# Edits to a minibinder against a carrier domain-containing protein

Target, a carrier domain-containing protein (possibly one domain of it): MNSATDLSEPIVDQQGTTLLDLARMVSDSGAQDGIELSDLKSSAANELSRFGDDLASHLAAHAQVHVPPAYQLRSTAQGQVAVIGDHPDKEKIETYLNNDTRLLKWFKELEVLFEIQRRLELDALGESMQGQVFNLGMTSLGCIAFFTNEQ

Starting minibinder: NITHAVYIGSFFDFPDLKSLTKEELRKFKEDYKEKFQIAKEELKDILSPEMKEQMAEQNEEFLKEIDELLQ

A model of the two together, with the target as the first chain:
């Protein structure tokens, strides 16, 4: 039972939704009710890990896509997900992801979550997002989130 | 200069580091270092040189946080 340890309501069944609400609250008012950016970062990293595990296992089981080689994912202007660069299974990955509404929604929620986190980090430095876009890199150990300038 | 950020914690379930004993934290540190090197190699063709440098900087900052807790 995890309900009391992290200040939040009990974990809800909606993936990323409660964490995203918390991120927006921190973004709007700074530290609130003992919630700190470092706690938000830890929760965001755990959610990214959950997504990465789910995606990797479903791609392995249903599309025979494995790592290595690693792959890089980015949202498109049309609300889908693209594999960036040359990956031997680019088409399989894109086809699977873009036909799974649950995974697309989850990817978009992660994107927003990390954009809020990134904005908070940059605000602390007196900087702005200015063209940075979310990317997810998948490795044999799980995934990372990172931002690149749009090219 | 504002550069890319790499969120390394996704390779693990990130434990609350403050809740770990020093023995648990030392073990986590060594396991993390090994996994970071494996991931770095797998990402070598995805990350630009600038991103690799930032990933390395963030890794060093994270290890410093762990070392401070081990003091």
């Amino acid at each position: 039972m995890n309900s009391a340890t992290d200040l939040s309501e009990p974990i809800v069944d909606q993936q990323g939704t409660t964490l995203l609400d918390l991120a927006r609250m921190v973004s709007d008012s700074g530290a609130q009710d003992g919630i700190e950016l470092s706690d938000l970062k830890s929760s965001a990293a755990n959610e990214l890990s959950r997504f990465g595990d789910d995606l990797a296992s479903h791609l392995a089981a249903h599309a025979q896509v494995h790592v290595p080689p690693a792959y890089q994912l980015r949202s498109t202007a049309q609300g889908q997900v693209a594999v960036i660069g040359d990956h031997p299974d680019k088409e399989k990955i894109e086809t699977y992801l873009n036909n799974d509404t649950r995974l697309l929604k989850w990817f978009k929620e992660l994107e927003v979550l990390f954009e809020i986190q990134r904005r908070l980090e940059l605000d602390a430095l007196g900087e702005s997002m200015q063209g940075q876009v979310f990317n997810l890199g998948m490795t044999s150990l799980g995934c990372i989130a990172f931002f690149t300038n749009e090219q | 200069n504002i550069t890319h950020a790499v969120y390394i914690g996704s390779f693990f379930d990130f434990p609350d580091l403050k809740s770990l004993t020093k023995e648990e934290l030392r073990k986590f540190k060594e396991d993390y270092k090994e996994k970071f090197q494996i991931a770095k190699e797998e990402l070598k063709d995805i990350l630009s040189p600038e991103m690799k440098e930032q990933m390395a900087e963030q890794n060093e900052e994270f290890l410093k946080e762990i070392d401070e807790l081990l003091q």

All effects on binding described here, like the structures behind them, were computed by a predictive model and were not measured in a laboratory.

## I to L at position 2

Changing I to L at binder position 2 left the modelled interaction about as strong as before. I2, in a loop, had rested against target L122 and E127, whereas L2 found no consistent partner. Those contacts therefore seemed to contribute little at this stage. The starting design remained the running best.

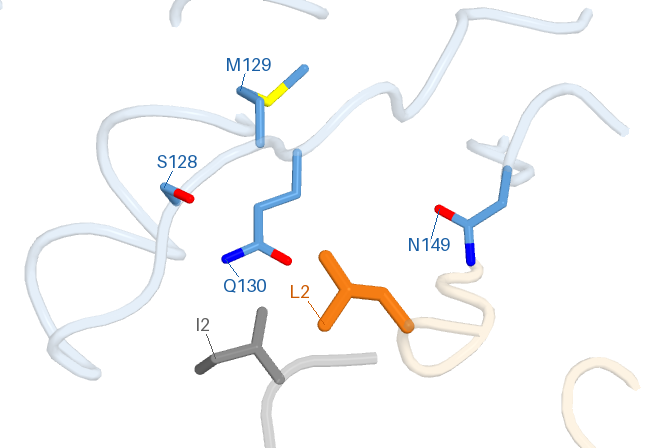
I to L at position 2, with the old binder overlaid on the new pose, showing the old side chain in gray, the new in orange and target S128, M129, Q130 and N149 in blue. Throughout, dashed lines are the polar contacts of just the one model drawn; a bond that most other predictions lack is treated as absent in the text.

## F to S at position 11 and I to T at position 46

The mutant combining F to S at position 11 with I to T at position 46 was inferior by the score and was discarded. Binder loop residue F11 had covered target L141, G142 and I144, while serine offered only a hydrogen bond to the backbone of target C143. In the first helix, I46 had touched target A70, Y71, Q72 and F146, of which threonine kept only F146. Binder K35 and I38 also lost contact with target L141. Reduced nonpolar contact was a likely cause, although the cost could not be divided between the edits.

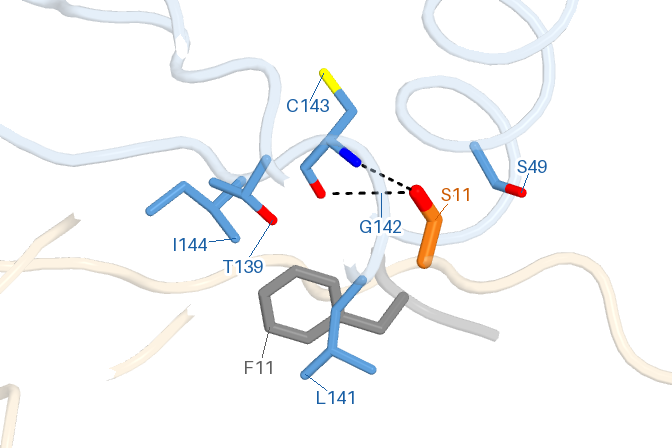
F to S at position 11, with target S49, T139 and L141 through I144.

## L to W at position 43 and M to Y at position 51

With L to W at position 43 and M to Y at position 51, the modelled interaction became far weaker. In the binder's first helix, L43 had lain against target T139 and I144, and tryptophan additionally reached A70, Q72, G137 and F146. In the second helix, tyrosine lost the contacts of M51 with target F146 and T148. The bulky rings may have disturbed the fit despite the wider reach of W43, but neither edit was tested alone. Both were dropped.

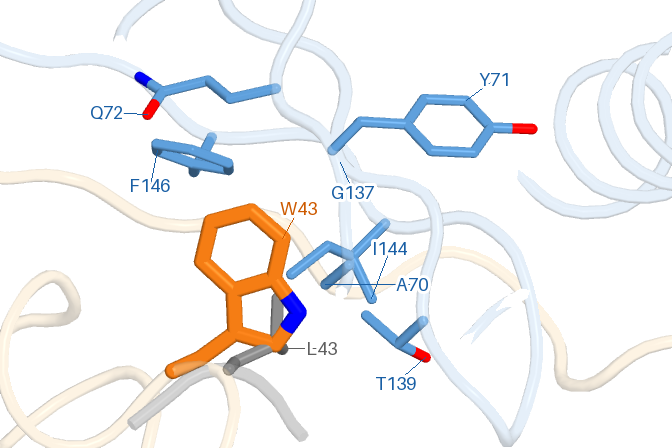
L to W at position 43, among target A70, Q72, G137, T139, I144 and F146.

## F to P at position 14

The edit of F to P at position 14 made no appreciable difference to predicted affinity and was not kept. Neither residue made lasting contact with the target from this binder loop, which may explain why both the loss of an aromatic ring and the backbone restriction of proline were tolerated.

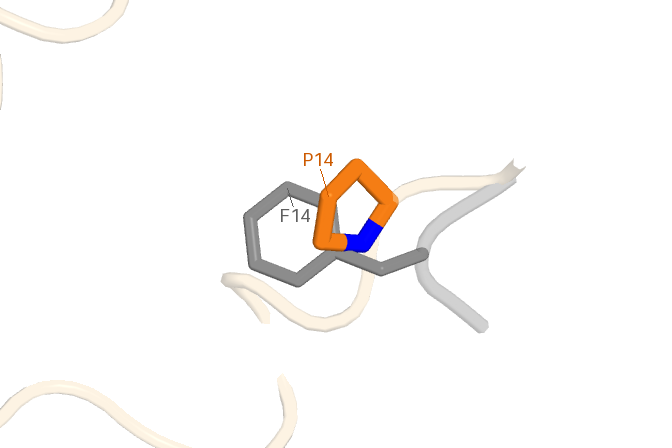
F to P at position 14, with the old binder overlaid on the new pose and no target residue near enough to draw.

## F to W at position 14

A mutant carrying F to W at position 14 was about level with the running best by the score. Even the larger ring did not settle against the target. Nearby, binder S10 gained a contact with target S49, without evident benefit, and the starting design was retained.

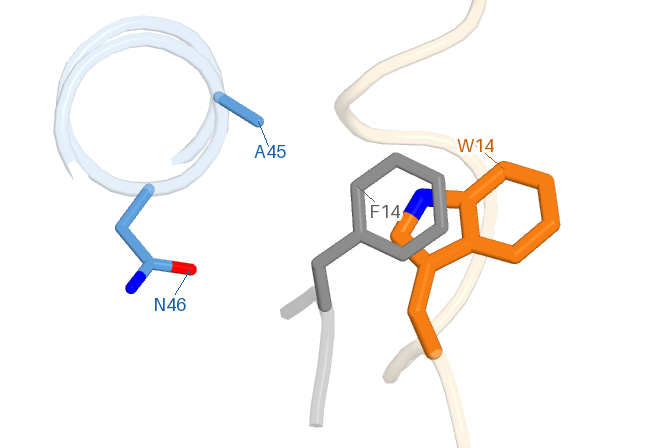
F to W at position 14, with target A45 and N46.

## E to T at position 42

Changing E to T at position 42 was expected to reduce affinity greatly. From the binder's first helix, E42 had contacted target T139 and S140 and formed hydrogen bonds to both the backbone and side chain of S140. The mutant could not be placed reliably on the target, so its contacts were unknown. Threonine was plausibly too short to reproduce the bonds of the glutamate carboxylate, and E42 was kept.

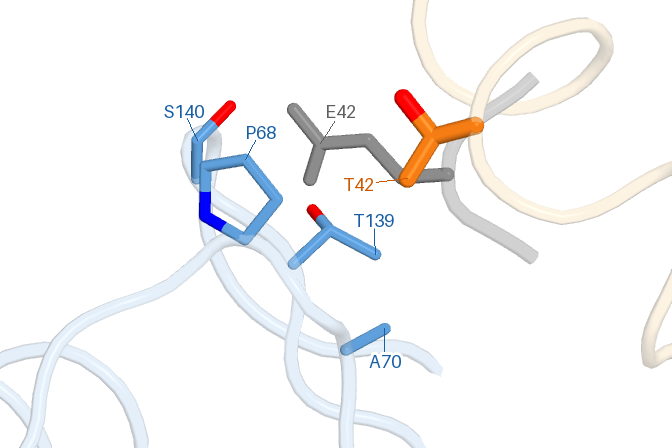
E to T at position 42, with the mutant overlaid on the earlier pose beside target P68, A70, T139 and S140.

## M to H at position 51

The modelled interaction grew stronger with M to H at position 51. Methionine had leaned on target F146 and T148. Histidine stayed against F146 and added a hydrogen bond to the backbone of target F147, suggesting that a compact ring with polar nitrogens suited this stretch of strand. Elsewhere, binder Y7 gained a hydrogen bond to target R118, while binder A5 lost its backbone pairing with F147. This mutant became the running best.

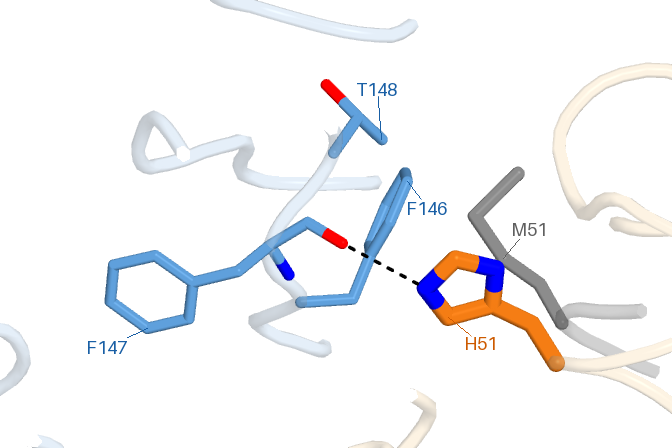
M to H at position 51, beside target F146, F147 and T148.

## A to R at position 5

Added to H51, the edit of A to R at position 5 was expected to enhance affinity and was carried forward. The alanine in this binder loop had only grazed target R118, A145 and F146. Arginine formed a salt bridge with E121 on a target helix, although it also approached the positive charge of target K41. The attraction apparently outweighed that repulsion.

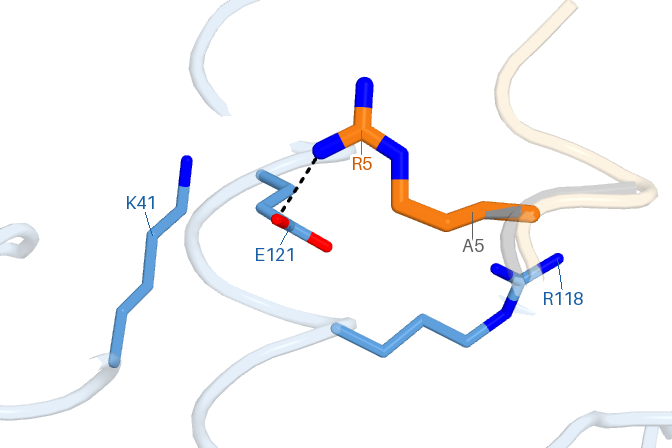
A to R at position 5, with target K41, R118 and E121.

## Y to H at position 7 and L to Q at position 47

Together, Y to H at position 7 and L to Q at position 47 left predicted affinity essentially unchanged. Binder loop residue Y7 had nestled among target F114, Q117, E121, A145 and F147, with hydrogen bonds to R118 and E121 and a backbone pairing with A145. Histidine held none of these. In another binder loop, glutamine exchanged the contacts of L47 with target I144 and F146 for a hydrogen bond to target Q72.

The binder also shifted: its F14 met target S42, A45 and N46, while its I2 left target R118, E121 and L125. The new contacts may have offset the losses, so the result did not show that Y7 was dispensable in the original pose. Neither edit was kept.

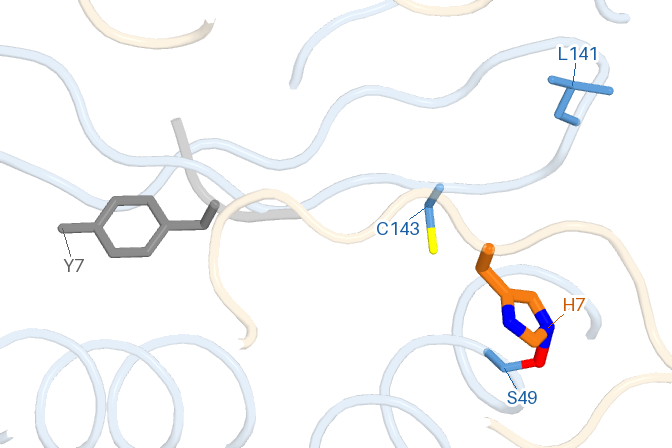
Y to H at position 7, with the old binder overlaid on the new pose and target S49, L141 and C143 drawn.

## E to P at position 42

The mutant with E to P at position 42 was far inferior by the score and was rejected. In the running best, E42 touched target P68 and S140 and retained its hydrogen bonds to S140. With proline, no dependable binding arrangement emerged. Proline lacks a hydrogen-bonding side chain and may also have distorted the helix, but the similar result with threonine pointed to loss of the glutamate as the shared cause.

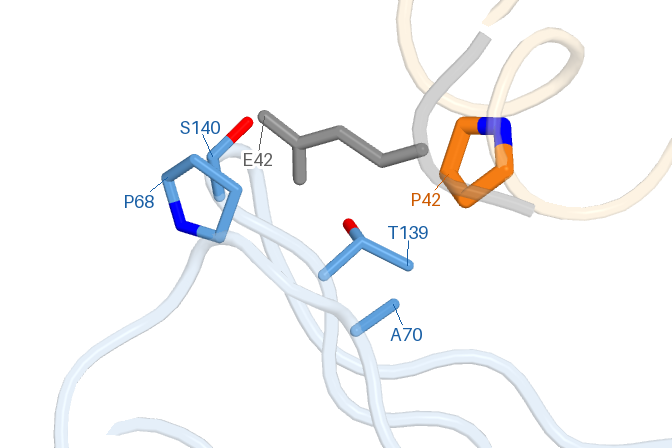
E to P at position 42, near target P68, A70, T139 and S140.

## V to I at position 6 and I to F at position 8

Pairing V to I at position 6 with I to F at position 8 strengthened the modelled interaction. Both binder loop positions touched target I144 before and after, while binder L47 lost its contact with that residue. Larger nonpolar side chains may have covered I144 more fully, but the contacts alone did not explain the gain or assign it to either edit. Both joined R5 and H51 in the running best.

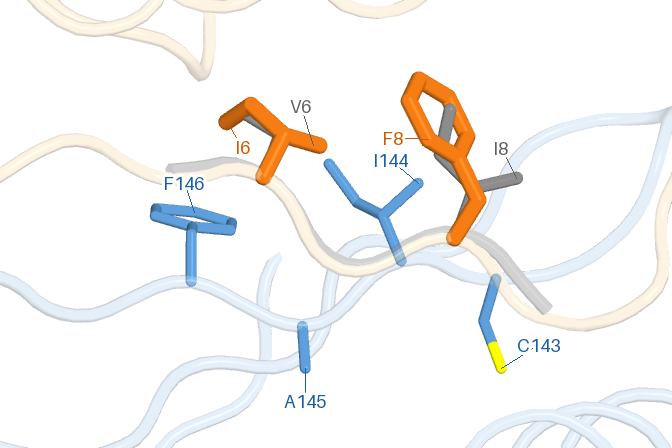
V to I at position 6 and I to F at position 8, along target C143 through F146.

## E to D at position 60

Predicted affinity held steady after the edit of E to D at position 60, which was not adopted. Neither acidic residue engaged the target from this site in the binder's second helix. The hydrogen bond from binder Y7 to target R118, which came and went between models, reappeared without a clear advantage.

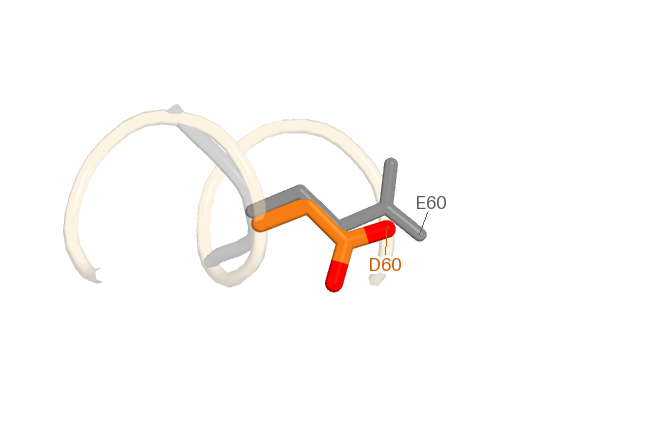
E to D at position 60, with no target residue close enough to show.

## T to E at position 3

The mutant bearing T to E at position 3 was comparable to the running best by the score and was set aside. The binder loop kept its hydrogen bond to target R118 and added one to target Q132. Both came from the backbone at position 3, which probably made the side chain less important.

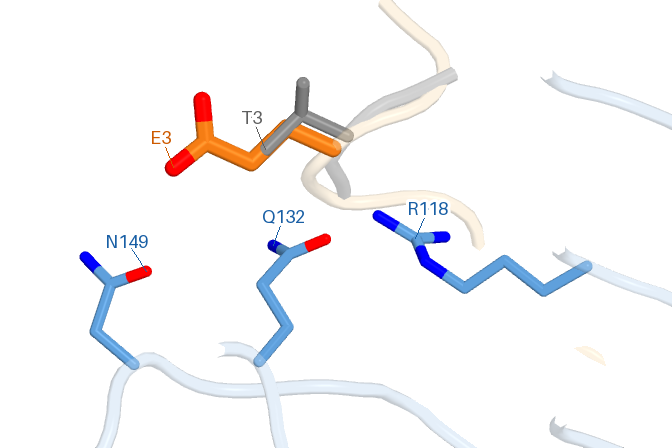
T to E at position 3, with target R118, Q132 and N149.

## I to L at position 2, revisited

Repeated on the updated running best, I to L at position 2 again had little effect on the modelled interaction. This time, both residues lay against target E121, L122 and L125 and made a backbone hydrogen bond to target R118. The two similarly sized aliphatic side chains appeared interchangeable against this helix, and I2 stayed.

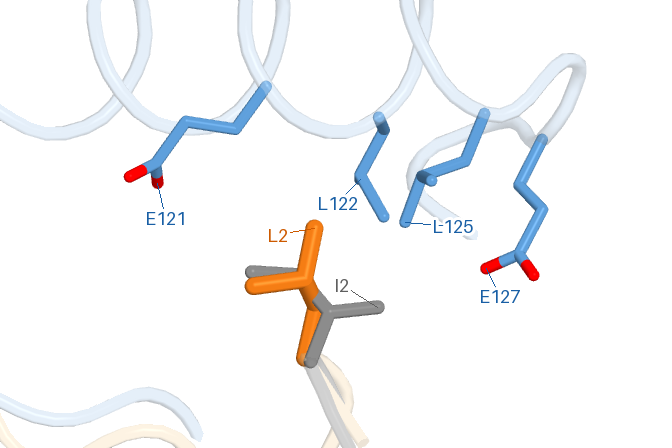
I to L at position 2, beside target E121, L122, L125 and E127.

## S to K at position 10 and F to I at position 28

No real change in affinity was expected from S to K at position 10 combined with F to I at position 28. Binder loop residue S10 had only brushed target A45, N46 and S49. K10 formed a hydrogen bond to S49 through its backbone, leaving the new charge without an evident partner. Position 28, in the first helix, had no persistent target contact in either form. The running best was unchanged.

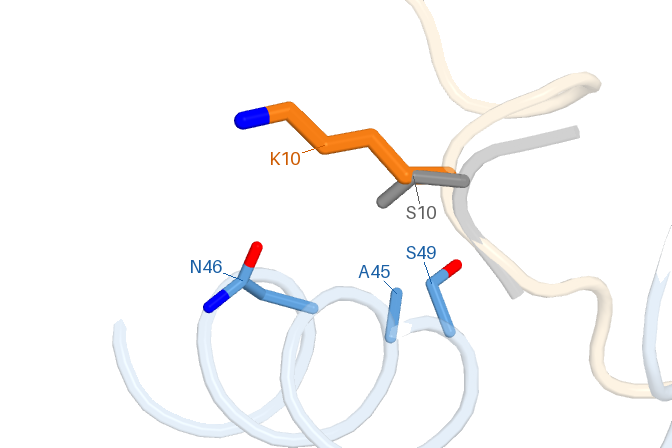
S to K at position 10, with target A45, N46 and S49.

## F to E at position 11

The modelled interaction weakened with F to E at position 11, and the edit was discarded. F11 had rested on target L141 and G142. Glutamate kept G142 and formed hydrogen bonds to target S49 and the C143 backbone, but it lost L141 and brought a negative charge near target D53. As in the earlier mutant containing S11, new hydrogen bonds did not appear to replace the aromatic ring, and here repulsion may have added to the cost.

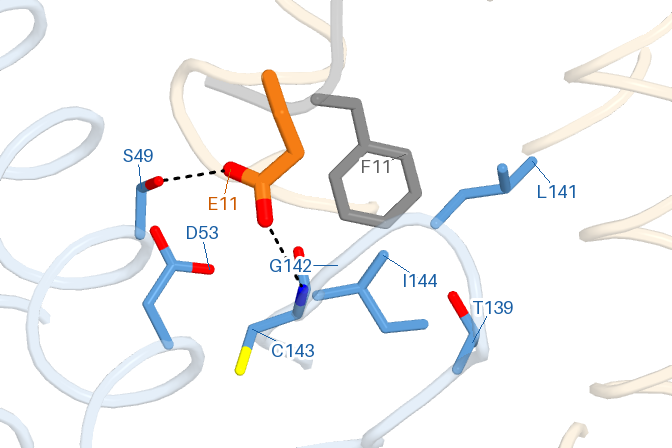
F to E at position 11, among target S49, D53, L141, G142 and C143.

## The final design and what the predictions favored

The overall best design carried A to R at position 5, V to I at position 6, I to F at position 8 and M to H at position 51. It was far superior to the start by the score, and its interface was predicted with confidence.

Final sequence: NITHRIYFGSFFDFPDLKSLTKEELRKFKEDYKEKFQIAKEELKDILSPEHKEQMAEQNEEFLKEIDELLQ

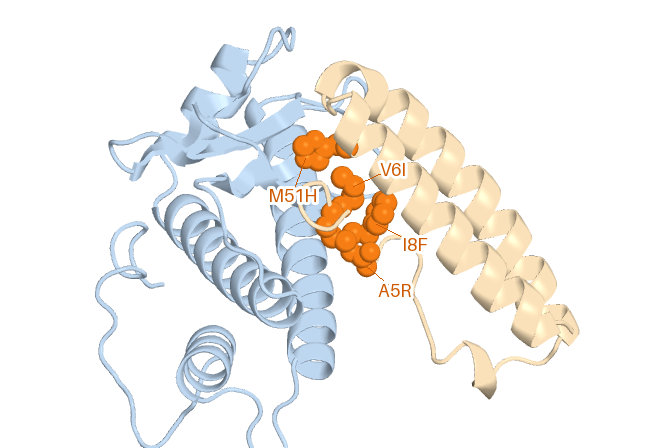
The whole final complex, with the target in pale blue, the binder in pale orange and side chains that differ from the start as orange spheres.

The predictions favored a binder that followed the target strand from C143 to F147, pairing with its backbone through binder Y7 and G9 and covering the surrounding nonpolar surface. On the binder, this meant I6 and F8 together over target I144, an aromatic ring at position 11 against target L141, and aliphatic residues at positions 43, 46 and 47 around target I144 and F146.

Polar residues were favored at particular binder sites: glutamate at position 42 for target S140, histidine at position 51 for the target F147 backbone, and arginine at position 5, although its salt bridge to target E121 was not among the final contacts. The edits tried at binder positions 2, 3, 10, 14, 28 and 60 mattered little. The predictions argued most clearly against replacing E42 or putting an acidic residue at position 11. With the individual contributions unresolved, they also disfavored small polar residues at positions 11 and 46 together, and bulky aromatic residues at positions 43 and 51 together.